# An antibody Fv at the surface of CowN

The target was the N(2)-fixation sustaining protein CowN from Azorhizobium caulinodans: MRASPTPWLSRAEPYCQRESPMNLLTTTPAGDRYVTFNGIDFEGNMARVLAHLRRYIDDPRTGNAFWDRFKARLAAAESGGNAFQDKLLLLHSHVYYMGDLFEDQEDEAALADLRKLEEECF

Starting Fv, with VH and VL each numbered sequentially: VH: EVQLVQSGAEVKKPGSSVKVSCKASGGTSIDLYASWVRQAPGQGLEWMGGIFLVFDLPNYAQKFQGRVTITADESTSTAYMELSSLRSEDTAVYYCARIFGGREPQISWGQGTLVTVSS VL: NFMLTQPHSVSESPGKTVTISCTRSSGNARGRSVYWYQQRPGSAPTTVIYRSTNRQSGVPDRFSGSIDSSSNSASLTISGLKTEDEADYYCQSYDRSQGIQVFGGGTKLTVL

The predicted pose of the binder on its target:
Amino acid sequence: MRASPTPWLSRAEPYCQRESPMNLLTTTPAGDRYVTFNGIDFEGNMARVLAHLRRYIDDPRTGNAFWDRFKARLAAAESGGNAFQDKLLLLHSHVYYMGDLFEDQEDEAALADLRKLEEECF
Amino acid sequence: EVQLVQSGAEVKKPGSSVKVSCKASGGTSIDLYASWVRQAPGQGLEWMGGIFLVFDLPNYAQKFQGRVTITADESTSTAYMELSSLRSEDTAVYYCARIFGGREPQISWGQGTLVTVSS
Amino acid sequence: NFMLTQPHSVSESPGKTVTISCTRSSGNARGRSVYWYQQRPGSAPTTVIYRSTNRQSGVPDRFSGSIDSSSNSASLTISGLKTEDEADYYCQSYDRSQGIQVFGGGTKLTVL
């Protein structure tokens, strides 16, 4: 299991064409502005998508080695000092894979929450 | 839009190996997956394998397991495919197909690399 | 493991509509991402449809993808057919348990 972050997490900067969640996090010492840019609930959007994802990747019938590596990265992000930023970067880099999984499972609610996360937070 | 450029055509003898490269340029999107697909003369597309860039995790079609190695070099945005123990039936055009992330994924194809295996 | 079956060829006149099918030999095609590629003679493939129904940027809106779970198939539909649409078309899907890709045999579209 890998313990350290990979370079690709640090290169996931193209969130949006205006002020991104990452820019808001890096420009203020308070840190809590990451939650409320234009009223967007970043943590709520991430939590809903993660809840959908966990139902599948924690189930041996739909989990696999790829998602086991994802879970290790998620645990590392959640235990670190920059959990919000690291989780947002991790989810940003996995939108495609989550989309394929949710589509394969025909989970319309998960796909809707994933699209909302993508549109509002990335 | 990301552009993919592959290495040039090769002529190989049976029993040898070939390594084909696929370099990406012209984008800021996340590099998600690099896939290798070949097409023998007059035939359809055949998937050989690929690599998940996020984890450097290759996966291979069973037919090519043990003969194919797929790697990537993130510093040069280049994916590689090496096929060993070449035989005449490996004569084909070898394509890379790569997936880049953003609000919508982009799936781009390289121009193809002709590999001819003959004595 | 599964196979994707496409008709070997289809033909239709300019201005008409053609549908190319992609049938999965086992499993449920519903909820499985299907991708469509166009390959003009002498050229590399290009991506038309990703994740079953989404057009890749730059693809004309006369191309559309769909899923029919009752027949375990996906379809590529081309309306307002043009002579430049004459090409080979491949479907592709993903085996989620093994992380492998499977291609259909391809369909030659002739525009008469």
């Amino acid at each position: 299991m890998r313990a350290s972050p990979t370079p690709w997490l640090s290169r996931a900067e193209p969130y949006c064409q205006r002020e991104s969640p990452m820019n808001l996090l890096t420009t203020t010492p308070a840190g809590d502005r990451y939650v409320t840019f234009n009223g967007i609930d970043f943590e709520g959007n991430m939590a809903r998508v993660l809840a959908h994802l966990r139902r599948y990747i924690d189930d041996p019938r739909t989990g696999n080695a790829f998602w086991d590596r994802f879970k290790a990265r998620l645990a590392a992000a959640e235990s670190g000092g920059n959990a919000f930023q690291d989780k947002l970067l991790l989810l940003h880099s996995h939108v495609y894979y989550m989309g394929d999984l949710f589509e394969d499972q025909e989970d319309e609610a998960a796909l809707a929450d994933l699209r909302k996360l993508e549109e509002e937070c990335f | 839009e990301v552009q993919l450029v592959q290495s040039g055509a090769e002529v190989k003898k049976p029993g040898s190996s070939v390594k084909v490269s696929c370099k990406a340029s012209g984008g800021t999107s996340i590099d998600l997956y690099a896939s290798w697909v070949r097409q023998a003369p007059g035939q359809g597309l055949e998937w050989m394998g690929g690599i998940f860039l996020v984890f450097d995790l290759p996966n291979y079609a069973q037919k090519f397991q043990g003969r194919v190695t797929i790697t990537a070099d993130e510093s040069t945005s280049t994916a590689y495919m090496e096929l060993s123990s070449l035989r005449s039936e490996d004569t084909a055009v070898y394509y890379c197909a790569r997936i880049f992330g953003g609000r919508e994924p982009q799936i781009s194809w390289g121009q193809g690399t002709l590999v001819t295996v003959s004595s | 493991n599964f196979m994707l079956t496409q008709p070997h060829s289809v033909s239709e006149s300019p201005g008409k509509t053609v549908t190319i099918s992609c049938t999965r030999s086992s499993g449920n095609a519903r909820g499985r991402s299907v991708y469509w590629y166009q390959q003009r003679p002498g050229s590399a493939p290009t991506t038309v449809i990703y994740r079953s129904t989404n057009r890749q940027s730059g693809v004309p809106d006369r191309f559309s993808g769909s899923i029919d779970s009752s027949s375990n198939s996906a379809s590529l539909t081309i309306s307002g057919l043009k002579t430049e649409d004459e090409a080979d078309y491949y479907c592709q899907s993903y085996d989620r348990s093994q992380g492998i890709q499977v291609f259909g045999g391809g369909t030659k579209l002739t525009v008469l």

Every outcome here rests on scoring the interface of a predicted structure, so neither structures nor binding were measured.

## The VH loops and CDR-L1

The first variant, VH R103N in CDR-H3, was level by the score with the starting design, which remained the reference. The arginine had no consistent partner, whereas the asparagine lay against target E118 and hydrogen-bonded to it. The pose also moved, and VL Y35 lost its hydrogen bond to target D100, so gains and losses may have cancelled.

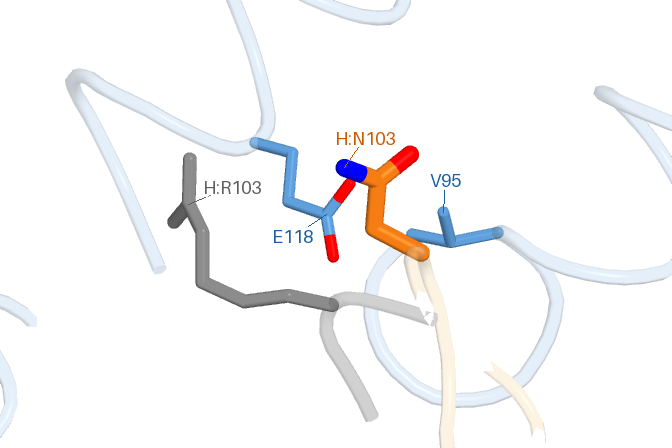
VH R103N near target V95 and E118, with the old binder laid onto the new pose, the old side chain gray, the new one orange and target residues blue. In every panel, a dashed line is a polar contact in that particular model; only those that persist from model to model count as bonds in the text.

Combining VH V54I, VH R103E and VL N28S was predicted to weaken binding. In the reference, VH V54 of CDR-H2 rested on target F66 and Y97, while the other two positions made no lasting contact. The variant could not be placed reliably on the target, which left the loss unexplained.

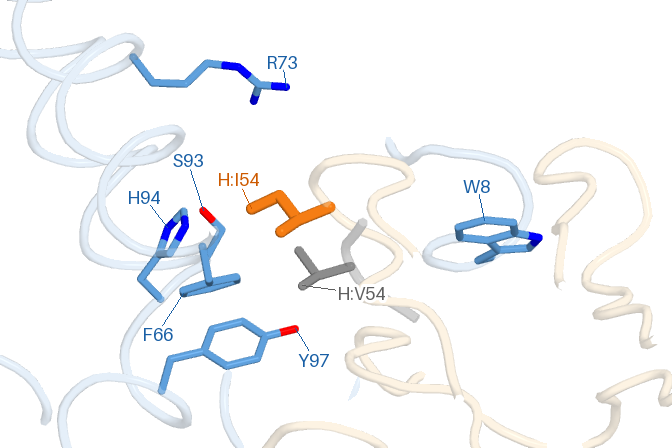
VH V54I among target W8, F66, R73, S93, H94 and Y97.

With VH V54I, VL G31S and VL R32Y together, the modelled interaction got slightly weaker. In CDR-L1, the backbone of VL G31 had hydrogen-bonded to target D104 and E106, and VL R32 had formed a salt bridge with that same aspartate. Tyrosine cannot supply the charge, but the new pose was too uncertain to show which change mattered.

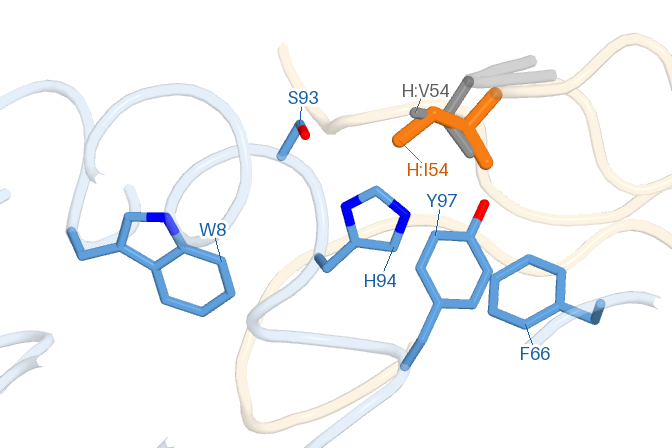
VH V54I beside target W8, F66, S93, H94 and Y97.

## CDR-L3 and CDR-H2 around target F66

VL G99L in CDR-L3 was superior by the score and became the reference. The glycine had made no stable contact, while the leucine settled against target N64 as the pose shifted. A nonpolar side chain where there had been none probably let this loop cover more of the target.

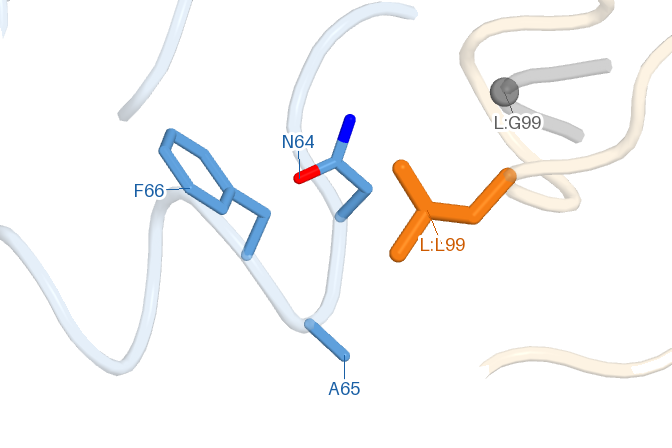
VL G99L next to target N64, A65 and F66.

VH F55Y in CDR-H2 was predicted to strengthen binding greatly and was carried forward with VL L99. The phenylalanine already sat among target F66, R69, F70, R73 and H94, its backbone hydrogen-bonded to target R69. Tyrosine kept all of this and added hydrogen bonds to target H94 and the backbone of target F70, while VH L57 gained contact with target A65. The hydroxyl appeared to satisfy polar groups in a pocket that already suited the ring.

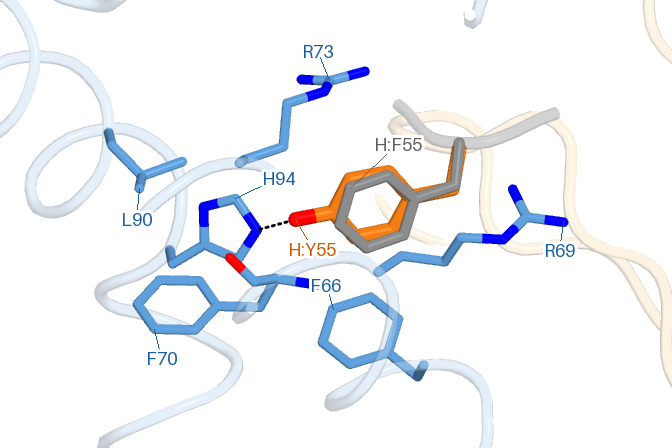
VH F55Y among target F66, R69, F70, R73, L90 and H94.

## CDR-H3 and the VL loops along the target helix from Y96 to D104

VH P105I in CDR-H3 left the modelled interaction about the same and was not kept. Proline and isoleucine both leaned on target Y96, suggesting that either nonpolar side chain could serve. New contacts near the target's N-terminus came with some lost packing in CDR-H2.

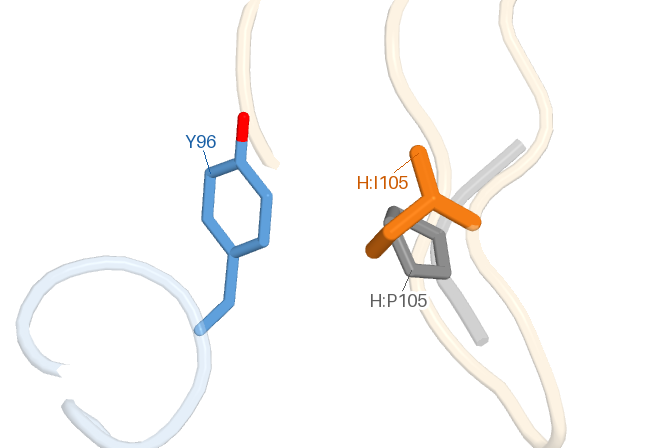
VH P105I beside target Y96.

A variant carrying VH I99L, VH G101Q and VL S97K was comparable by the score, so the reference stood. VH L99 touched target Y96 as the isoleucine had. VH Q101 hydrogen-bonded to the target backbone at H92 and Y96, and VL K97 did so at P60 and G63, where their predecessors had made little or no contact. However, VH V54 came away from target F66 and Y97, which may have offset the new bonds.

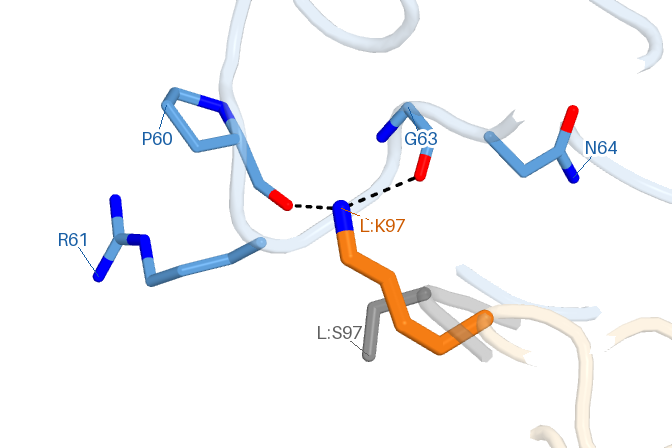
VL S97K near target P60, R61, G63 and N64.

VL R96D in CDR-L3 made the modelled interaction much weaker. The arginine had lain across target D100, L101 and D104, forming salt bridges with both aspartates. Its replacement kept only the backbone hydrogen bond to target N64 and put a negative charge close to target D104, and the pose shifted. Turning attraction into repulsion at this acidic patch was the likely cause.

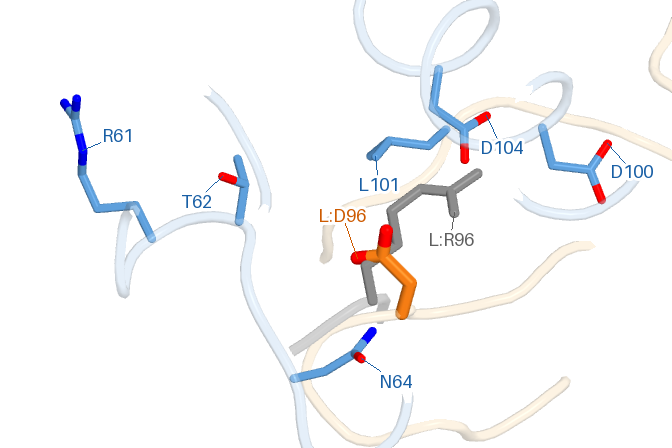
VL R96D with target N64, D100, L101 and D104.

VL S33Y in CDR-L1 was far inferior by the score. The serine had hydrogen-bonded through its backbone to target D104, whereas the tyrosine pressed against target D100 and E103 and hydrogen-bonded to the latter. The Fv shifted, separating VH V54 from target F66 and Y97 and breaking the bond between VL Y35 and target D100. The rigid ring seemed to fit only by displacing other parts of the interface.

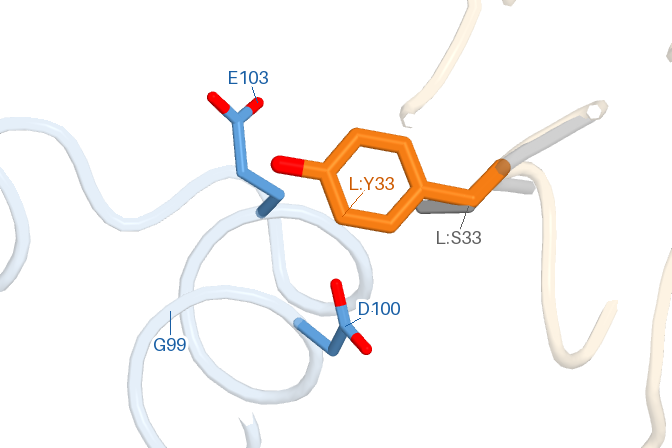
VL S33Y near target G99, D100 and E103, with the old binder laid onto the new pose.

VH G102H in CDR-H3 was predicted to leave binding essentially unchanged and was set aside. Unlike the glycine, which had no regular partner, the histidine reached target V95 and E118 and hydrogen-bonded to the glutamate. VH Y55 lost its packing against target F70, but the contacts did not clearly explain why the additions brought no benefit.

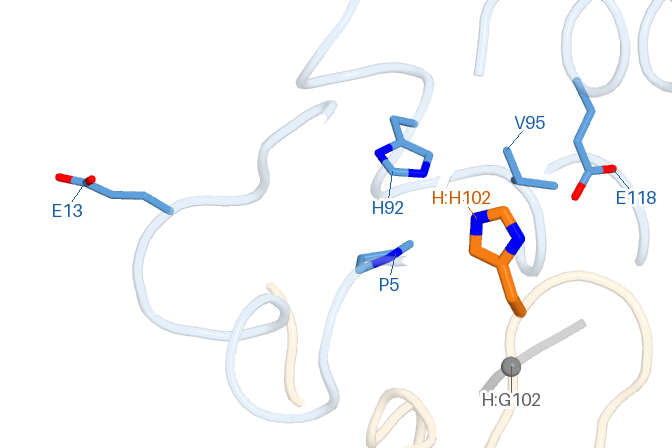
VH G102H with target P5, E13, H92, V95 and E118.

When VL N54K, Y94K and R96H were made together, the modelled interaction got stronger, and all three entered the reference. The lysines turned hydrogen bonds into salt bridges, VL K54 of CDR-L2 with target E103 and VL K94 of CDR-L3 with target D100. VL H96 gave up the arginine's salt bridges but still covered target D100, L101 and D104 and kept the backbone bond to target N64. Nearby, VL R51 lost a salt bridge with target E103 and gained contact with target Y96. Positive charge may have been better distributed along the acidic helix, although no single change could be credited.

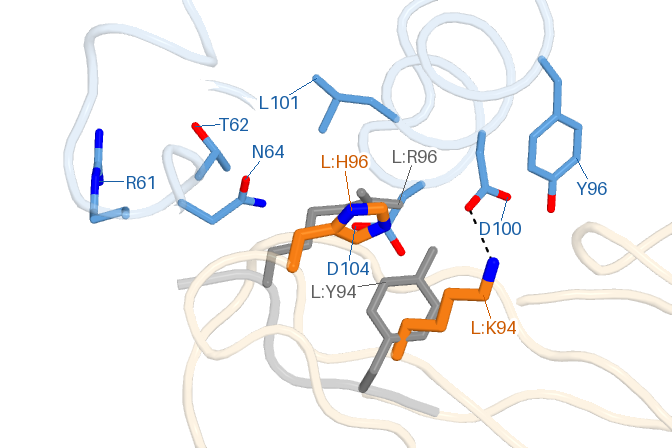
VL R96H and Y94K with target N64, Y96, D100, L101 and D104.

VH I99L, now made alone, was on a par with the new reference by the score and was not retained. Both isomers rested against target Y96, so the branching of the side chain apparently mattered little.

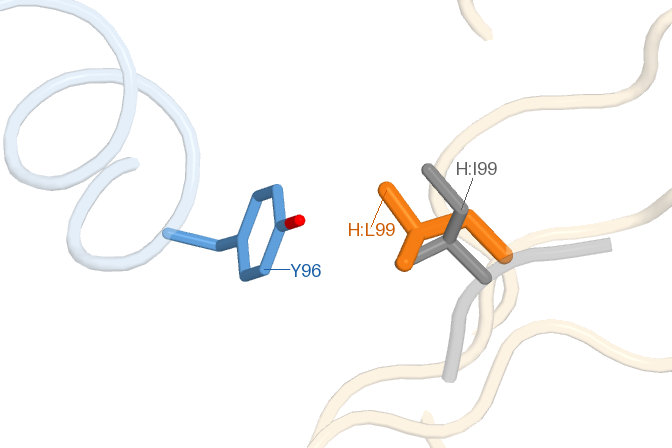
VH I99L beside target Y96.

Predicted binding hardly moved with VL S33M, and the serine stayed. Methionine traded the serine's hydrogen bonds with target E103 and D104 for broader packing across target D100, E103 and D104. Its flexible chain was perhaps easier to accommodate than the earlier tyrosine ring, though the two were tried on different references.

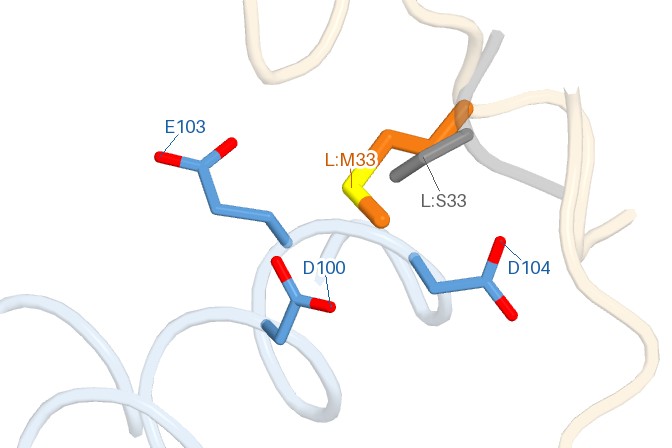
VL S33M against target D100, E103 and D104.

## The target's aromatic patch and its borders

The combination of VH V54I, VL G31S and VL H96L was about equal to the reference by the score and did not replace it. VH I54 kept the valine's contacts with target F66 and Y97, lost target W8 and reached target S4, S93 and H94. VL S31 hydrogen-bonded to target D104, which the glycine had only grazed. VL L96 stayed on target N64 and D104 but exchanged target D100 and L101 for T62. Meanwhile VH Y55 lost its bond to the backbone of target F70, so contacts seemed to be redistributed without net gain.

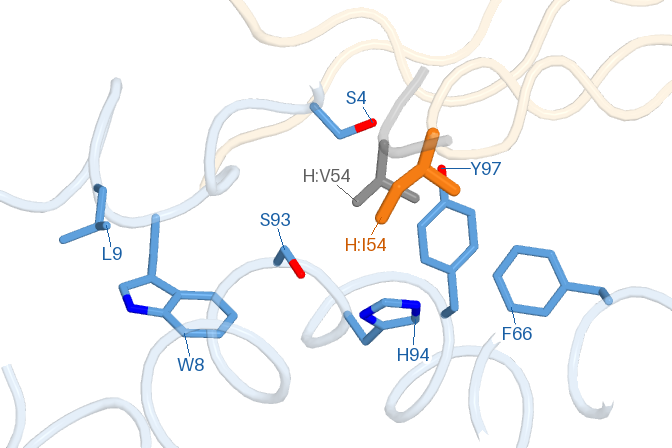
VH V54I among target S4, W8, F66, S93, H94 and Y97.

VH P105K was predicted to weaken binding sharply. The lysine formed a salt bridge with target D100 in place of the proline's contact with target Y96. In the altered pose, VH I99 also left target Y96, VH F52 left target Y97, and VH Y55 lost its backbone bond to target R69. Since isoleucine had been tolerated here, nonpolar packing was probably worth more at this position than another charge pair.

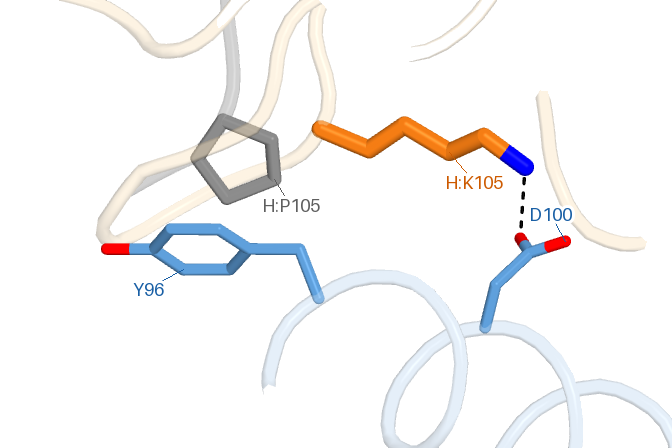
VH P105K with target Y96 and D100.

## The interface as a whole

The best design carried VH F55Y with VL N54K, Y94K, R96H and G99L. It was far superior to the start by the score, and its interface was predicted with confidence.

Its sequences were: VH: EVQLVQSGAEVKKPGSSVKVSCKASGGTSIDLYASWVRQAPGQGLEWMGGIFLVYDLPNYAQKFQGRVTITADESTSTAYMELSSLRSEDTAVYYCARIFGGREPQISWGQGTLVTVSS VL: NFMLTQPHSVSESPGKTVTISCTRSSGNARGRSVYWYQQRPGSAPTTVIYRSTKRQSGVPDRFSGSIDSSSNSASLTISGLKTEDEADYYCQSKDHSQLIQVFGGGTKLTVL

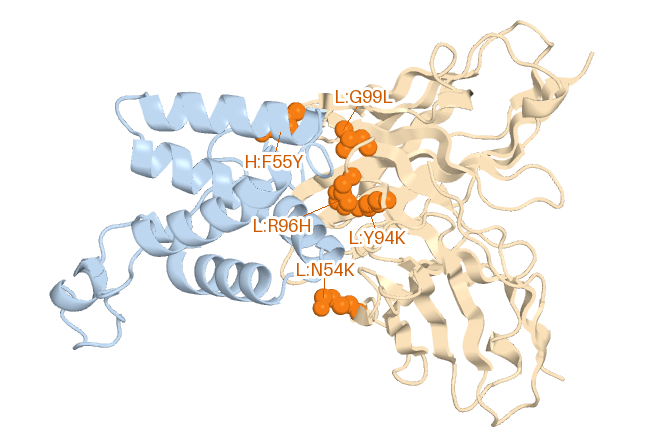
The whole final complex, with the target pale blue, the binder pale orange and the side chains that differ from the start as orange spheres.

The predictions favored a largely nonpolar VH surface over target F66, Y96 and Y97, supplied by VH L32, F52, V54, L57, I99 and P105 and extended by leucine at VL 99. The clearest single gain came from tyrosine at VH 55, which joined ring packing to hydrogen bonds with target F70 and H94. Along the target's acidic D100, E103 and D104, they favored basic and polar VL side chains: lysines at 54 and 94 alongside R51 and Y35, a small or flexible residue at 33, and a residue at 96 that packed without bringing negative charge.

The predictions went strongly against aspartate at VL 96, tyrosine at VL 33 and lysine at VH 105, and showed no net reward for extra CDR-H3 contacts toward target E118. Above all, they favored matching the acidic helix from VL while leaving the VH packing on the target's aromatic residues intact.